The target was a DUF4440 domain-containing protein from Gammaproteobacteria.

Target sequence: MTDLLQHLRTLEAELHHPGVACSGERLAQLLHPQFHEVGRSGRRYDRDTVIAHLAQARGPTALAAQDYVLQALGPDCALLCYQSLHREGDGTQTALRASIWRRTPQGWQLFYHQGTAVPR

Starting antibody Fv, numbered sequentially along each chain: VH: QVQLVQSGAEVKKPGSSVKVSCKASGGDFRSSNIGWVRQAPGQGLEWMGVIIIAYGDTDYPQRFQGRVTITADESTATAYMELRSLRSDDTAVYYCAREYFDDDEPHTRDYWGQGTLVTVSS VL: DIQMTQSPSSLSASVGDRVTITCRASDMIRMFLNWYQHKPGEAPKLLIYSADSLDTGVPSRFSGSGSGTDFTLTINNLQPEDFATYYCQQSYSLIRSFGGGTKVEIK

Structure prediction before any mutation:
């Protein structure tokens, strides 16, 4: 596992386990000013909506992540892909995740995230 | 499946207390919040408070502050709501609701118990 | 605490009608507004979350709109099973709050 892979995994985990490590102020540091995402529903969400939502979460989520793969797209741009598992009820909901991270003077910031639900 | 099973109906006298239980099955209990809602006859739904299971933190609307205590027992996956100093207008159906935060959808999913009728009469 | 003002408190309608229910928040709540359907003897059922997103299995004749402080639930082509009481709920705060409810009755 490369140093960048481990670093970006750690940053990604902060965003997906809110209420343990990630305040609204921290979210604003991690999310690029032009950040947006597409949820597993196929709906688009802007940065301010995502910050408002994640900042109100106060506790660990039922999300586990595995099978991380990193692809550098340039000196200041990386694609992080992984599988997420949500435990809700007796079943596990699986999704494939893609995150585009950009290096800025403020550090690495999430530019784009997309979740794609895996059909059963 | 996520299931919430509440304790049975109760009849109480004014001035006493009631403690309603809400047993959760399915999913990770610690990764959820348990809220409590009541509905008095002919009235609307009324939020009573919430517990954040992982930390034991609680939060209550002003009108219930001091009269309601919400607790949880992780070993039995059960939450409790205790309402003190009962009055006749506390007669209501009491529901628990289990809430999960989603990381990439800006909403909270919830699952509800079947309801518990509490009747306060002399 | 955030107050939710819902109107009307009741309405009468016929099967096939279009009905509109409104909800206003005392504070800015962005899109964190849910709509619930509640029938006697049952637990409340989530219909719409995040102001305009239908919950799984909810018929497309239900729709929600609004952002900020003013929100609307619309039921098109009202069906017999839609006669119920409807509540808005803000989820901006951990201390949730409900509107007063709108009872939709058959005419």

All structures and binding effects described here, however plausible, were computed rather than measured.

## Mutant 1

With VH Asp104Asn/Pro106Gln/His107Val, the template (the best design so far) was predicted to remain by far the better binder. VH Asp104 had formed salt bridges with target Arg40 and Arg97, while VH Pro106 had rested against target Tyr45, Thr49 and His53. VH His107 had only grazed the target. The mutant could not be placed reliably, so its contacts were unknown.

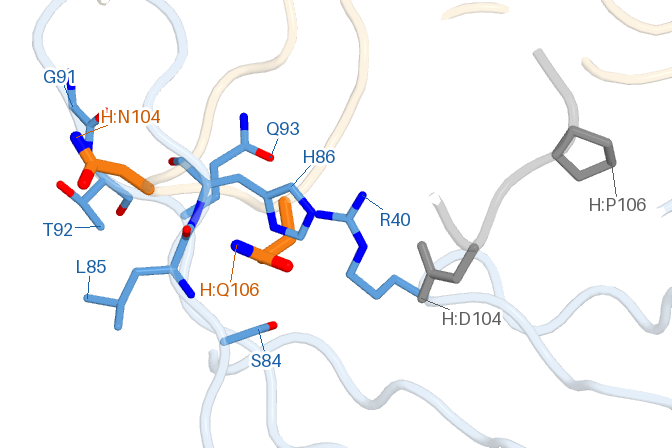
VH Pro106Gln/Asp104Asn overlaid on the template's pose near target Arg40 and His86, with old side chains gray, new ones orange and target residues blue. Only one of the repeated predictions is pictured each time, with dashes for its possible hydrogen bonds; the text follows the consensus of the predictions, so the two can differ.

## Mutant 2

Grafting VH Asp28Tyr/Glu105Thr onto the template loosened its predicted grip. VH Glu105 had hydrogen-bonded to the backbone of target Arg40 and Ser41 and to the Ser41 and Tyr45 side chains. Threonine, shorter and uncharged, kept only a backbone bond to target His53. VH Tyr28 gained contact with target Pro60, Thr61 and Ala62, apparently too little to compensate.

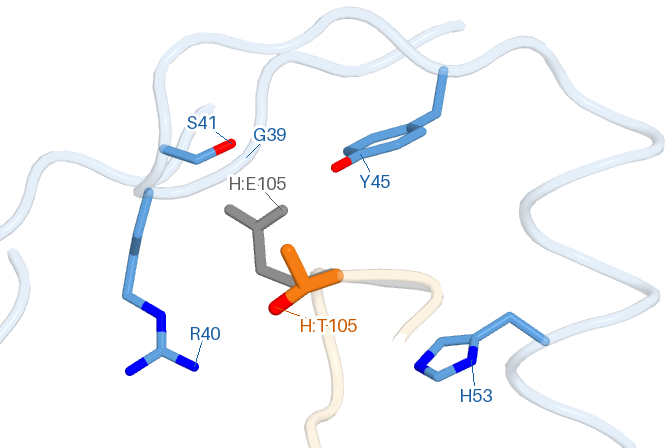
VH Glu105Thr with target Arg40, Ser41, Tyr45 and His53.

## Mutant 3

For VH Glu105Ser/Arg109Lys with VL Ser91Gln, the computed binding outlook was strongly negative. VH Arg109 had paired with target Glu88, and the VL Ser91 backbone had bonded to target Gln56. No dependable binding mode emerged. Serine was probably too short to maintain the hydrogen bonds of VH Glu105, although the three effects could not be separated.

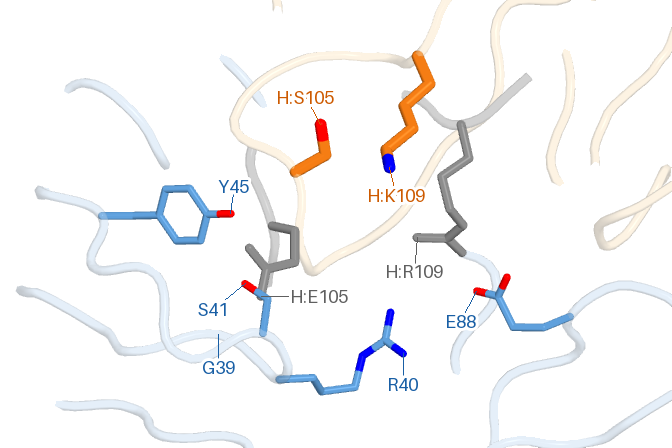
VH Glu105Ser/Arg109Lys near target Arg40, Ser41, Tyr45 and Glu88.

## Mutant 4

With VH Asp103Tyr/Pro106Val, the template was predicted to be outperformed. VH Asp103 had touched target Leu63 and formed a salt bridge with Arg97. Tyrosine gave up the bridge but lay against target Leu15, His16, Leu54, Leu63 and Arg97, suggesting room for a longer side chain. VH Val106 stayed against target Tyr45 and His53 and added a backbone hydrogen bond to Tyr45; unlike proline, valine has an amide hydrogen to donate. Either mutation could have helped, and both entered the template.

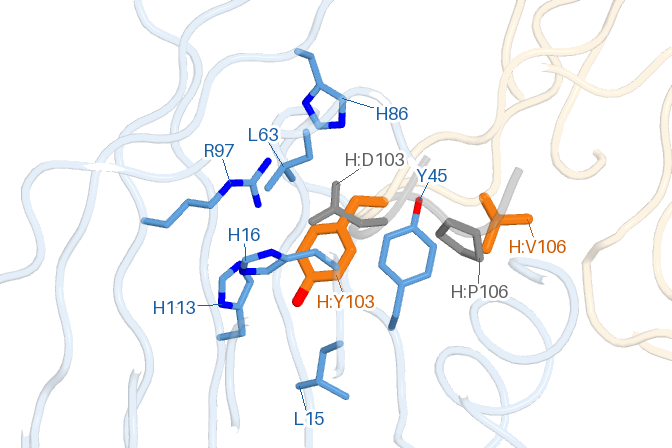
VH Asp103Tyr/Pro106Val with target Leu15, His16, Tyr45, Leu63 and Arg97.

## Mutant 5

Adding VH Gly27Leu/Arg30His/Asp104Asn weakened the template's modelled hold. VH Leu27 lost the main-chain hydrogen bond that glycine had made with target Gly89, while VH position 30 remained peripheral. VH Asn104 traded its salt bridges for hydrogen bonds to target Glu37 and Arg97. Either loss might have mattered, and the template stayed.

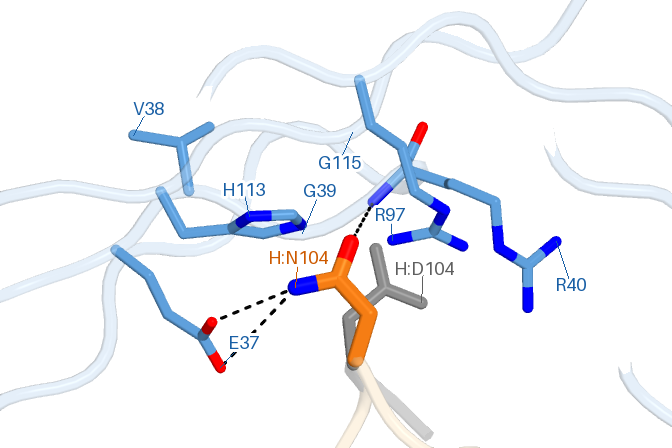
VH Asp104Asn with target Glu37, Gly39, Arg40 and Arg97.

## Mutant 6

The predicted binding outlook for VH Glu105Tyr with VL Ser50Gln was negative. VH Tyr105 leaned on target Tyr45 but made none of the glutamate's hydrogen bonds, plausibly because a bulky ring cannot replace a compact carboxylate. VL Gln50 kept its backbone bond to target Arg43 and added a hydrogen bond to Tyr45, without rescuing the mutant.

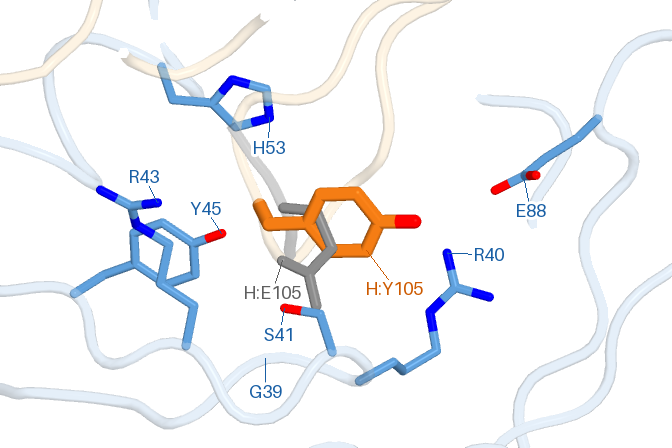
VH Glu105Tyr with target Arg40, Ser41, Tyr45 and His53.

## Mutant 7

With VH Tyr103Lys and VL Leu94Val, the template was expected to be roughly matched. VH Lys103 still reached target His16 and Leu63, but lost Leu15 and Leu54 and brought positive charge near Arg97. VL Val94 retained target Arg58 and added Gln56. The long lysine chain may have partly substituted for the ring. Neither mutation was carried forward.

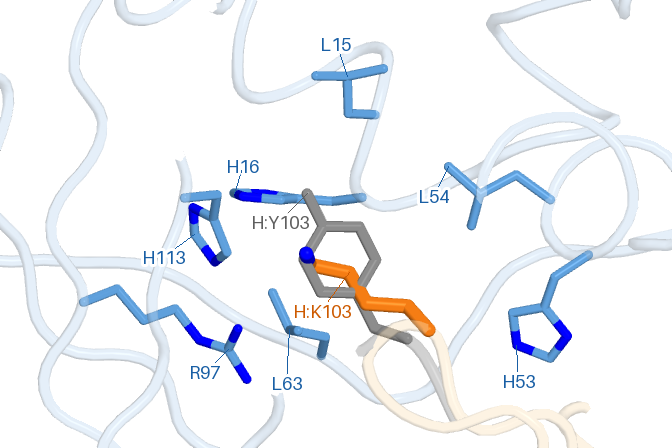
VH Tyr103Lys with target Leu15, His16, Leu63 and Arg97.

## Mutant 8

Grafting on VH Tyr55Glu/Tyr100Asn/Glu105Tyr loosened the computed grip. VH Glu55 gained a salt bridge with target Arg58, but VH Asn100 lost the ring's contact with target Glu88. VH Tyr105 bonded to target Glu37 while abandoning Arg40 and Ser41. Those losses seemed to outweigh the new charge pair.

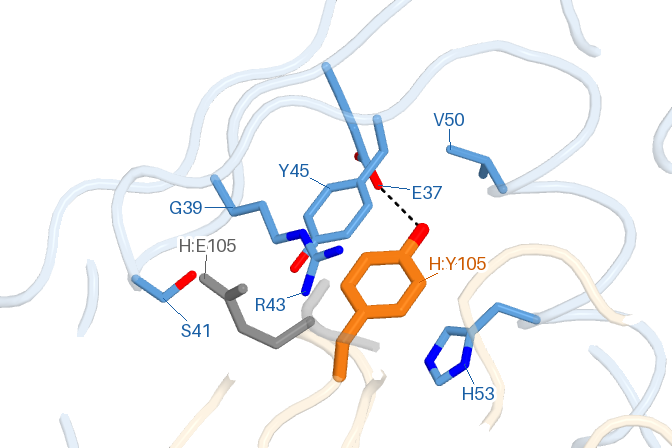
VH Glu105Tyr with target Glu37, Ser41, Tyr45 and His53.

## Mutant 9

For VH Tyr100Lys with VL Asp52Gln/Tyr92Phe, the modelled binding outlook was unfavorable. VH Lys100 replaced ring contact with a salt bridge to target Glu88, while VL Gln52 still touched target Arg43 but lost the aspartate's salt bridge. VL Phe92 preserved the backbone bond to target Gln56. Losing the ring, the acid or both was the likely cost.

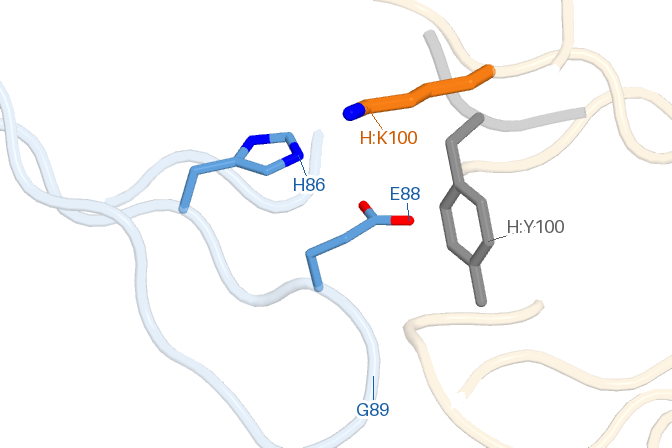
VH Tyr100Lys with target His86, Glu88 and Gly89.

## Mutant 10

With VH Val106Gly and VL Phe32Leu/Ser91Tyr, predicted binding about equalled the template's. VH Gly106 lost its hold on target Tyr45. VL Leu32 kept target Ala52 and His53, exchanging Thr49 for Gln56, and VL Tyr91 lay against Gln56 in place of a backbone bond. Gains and losses may have cancelled, and the template was retained.

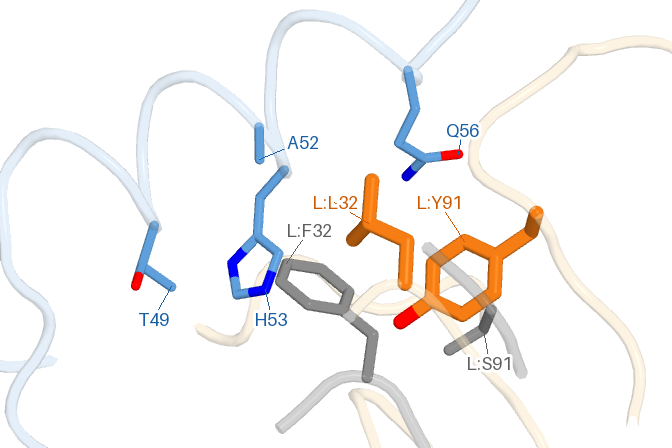
VL Phe32Leu/Ser91Tyr with target Thr49, Ala52, His53 and Gln56.

## Mutant 11

Introducing VH Asp102Gly/Glu105Asp weakened the predicted grip. VH Asp105 reproduced the glutamate's contacts, whereas VH Gly102 kept its backbone bond to target His53 but lost the salt bridge with Arg40. That loss, or greater loop flexibility, offered the simplest explanation, although a cost from shortening VH Glu105 could not be excluded.

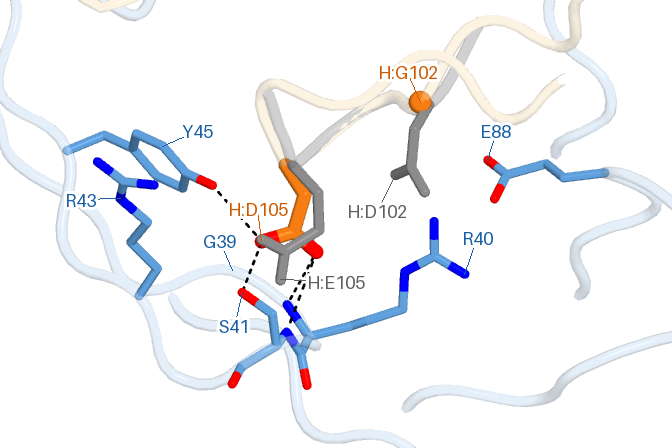
VH Glu105Asp/Asp102Gly with target Arg40, Ser41, Tyr45 and Glu88.

## Mutant 12

The computed binding outlook for VH Tyr103Trp/Asp104Asn with VL Ser50Leu was neutral. VH Trp103 filled much the same site as tyrosine, adding target His113 and losing Leu54. VH Asn104 again exchanged salt bridges for hydrogen bonds, and VL Leu50 swapped a backbone bond to target Arg43 for contact with Arg43 and Tyr45. The charge on VH Asp104 thus seemed dispensable in this combination. The template was unchanged.

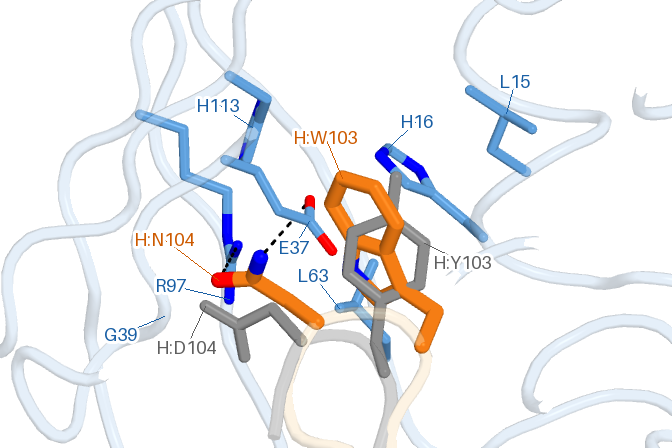
VH Tyr103Trp/Asp104Asn with target Leu15, His16, Glu37, Arg97 and His113.

## Mutant 13

With VL Phe32Trp/Ser91Glu/Leu94Phe, the template was surpassed as a predicted binder. VL Trp32 covered target Thr49, Ala52 and His53 as before, VL Phe94 stayed on target Arg58, and VL Glu91 merely brushed target Gln56, losing the backbone bond. Elsewhere, VH Tyr100 gained target Ala62 and VH Tyr103 gained His113. Larger rings may have improved the fit, though the contacts did not settle this. All three mutations joined the template.

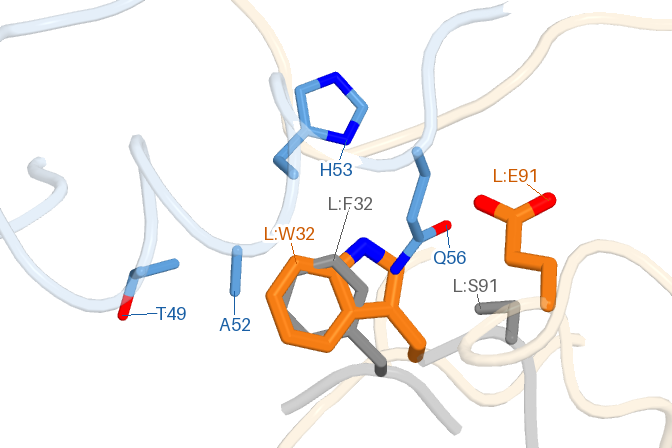
VL Phe32Trp/Ser91Glu with target Thr49, Ala52, His53 and Gln56.

## Mutant 14

Grafting VH Asp28Glu/Ile52Val and VL Arg30Lys onto the template sharply loosened its modelled grip. VH Glu28 hardly reached the target, and VH Val52 retained target Arg58. VL Lys30 lost the arginine's hydrogen bond to target Thr49, and VH Tyr111 lost its bond to target Glu88. These modest changes did not account for so large a drop.

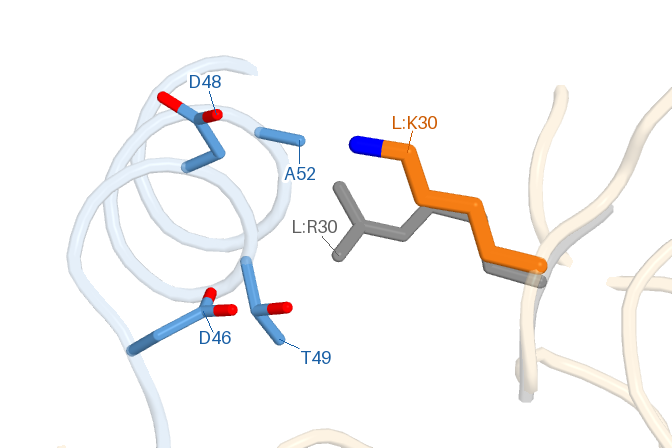
VL Arg30Lys with target Asp46, Asp48, Thr49 and Ala52.

## Mutant 15

For VH Arg30Thr/Tyr100Val with VL Trp32Ser, the predicted binding outlook was very poor. VH Arg30 had been marginal, but VH Tyr100 had touched target Ala62 and Glu88 and bonded to the Gly89 backbone. VL Trp32 had covered target Thr49, Ala52 and His53. None of the replacements made lasting contact, probably because they were too small to reach.

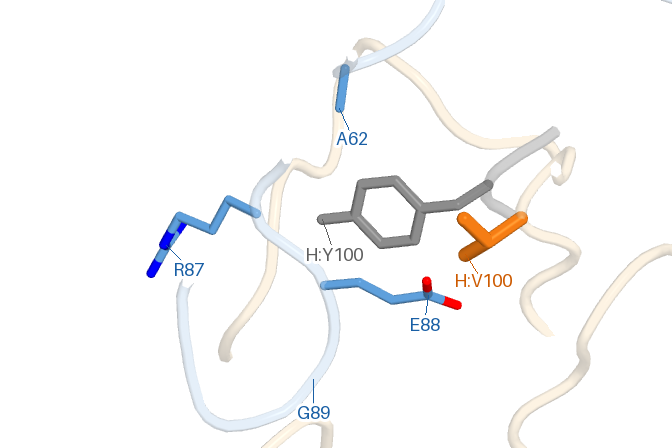
VH Tyr100Val with target Ala62, Glu88 and Gly89.

## Mutant 16

With VL Arg30Lys/Met31Ile/Ser53Val, the template was expected to be outperformed. VL Ile31 shifted contact from target Thr49 to Tyr45, and VL Val53 replaced a hydrogen bond to target Arg43 with nonpolar contact. Branched hydrocarbon side chains plausibly suited the tyrosine ring and arginine stem. VL Lys30 again lost the Thr49 bond, so that loss alone was unlikely to explain mutant 14. All three mutations were kept.

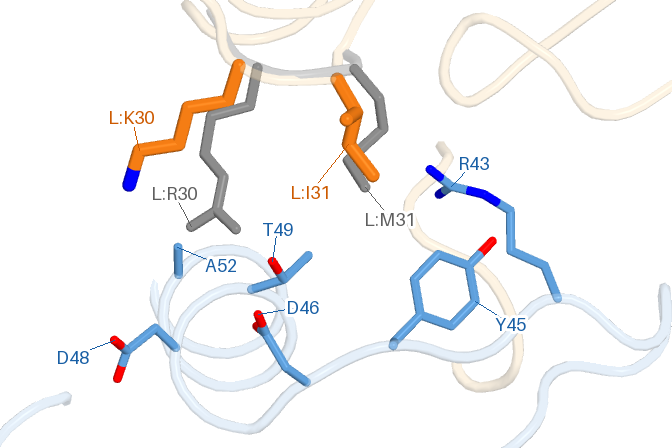
VL Met31Ile/Arg30Lys with target Arg43, Tyr45, Thr49 and Ala52.

## What the predictions favored

Mutant 16 was the best design overall, with a confidently modelled interface and far better predicted binding than the start. It carried VH Asp103Tyr/Pro106Val and VL Arg30Lys/Met31Ile/Phe32Trp/Ser53Val/Ser91Glu/Leu94Phe.

Final sequence: VH: QVQLVQSGAEVKKPGSSVKVSCKASGGDFRSSNIGWVRQAPGQGLEWMGVIIIAYGDTDYPQRFQGRVTITADESTATAYMELRSLRSDDTAVYYCAREYFDYDEVHTRDYWGQGTLVTVSS VL: DIQMTQSPSSLSASVGDRVTITCRASDMIKIWLNWYQHKPGEAPKLLIYSADVLDTGVPSRFSGSGSGTDFTLTINNLQPEDFATYYCQQEYSFIRSFGGGTKVEIK

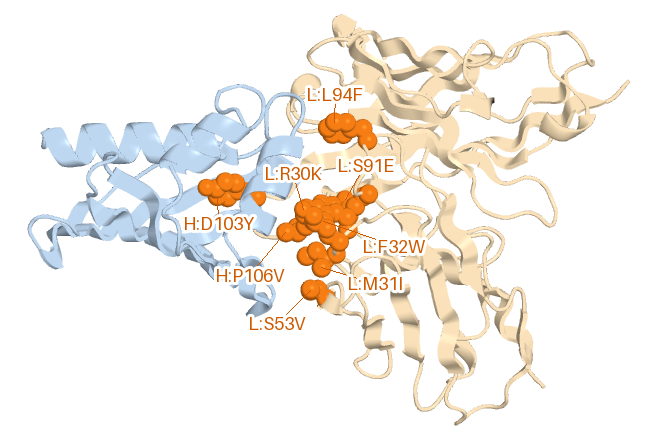
The final complex, with the target pale blue, the binder pale orange and side chains differing from the start as orange spheres.

The predictions favored an acidic VH CDR3 loop facing target Arg40, Ser41 and Arg97. Every mutant replacing VH Glu105 fared worse, though none changed it alone, and only aspartate preserved its hydrogen bonds. Aspartate was also retained at VH 102 and 104, the latter appearing more negotiable. VH 103 suited a long side chain, with tyrosine reaching target Leu15, His16 and Leu63, while VH Val106 sat against target Tyr45 and His53.

Around this core, the models favored VH Tyr100 beside target Glu88, a large hydrophobic VL 32 over target Ala52 and His53, and VL Phe94 on target Arg58. Branched nonpolar residues at VL 31 and 53 met target Tyr45 and Arg43, alongside the salt bridge from VL Asp52. Because mutations came in groups, these preferences remained inferences. The changes to avoid were removing the carboxylate at VH 105, losing the ring at VH 100, and shrinking VL 32 to a small polar residue.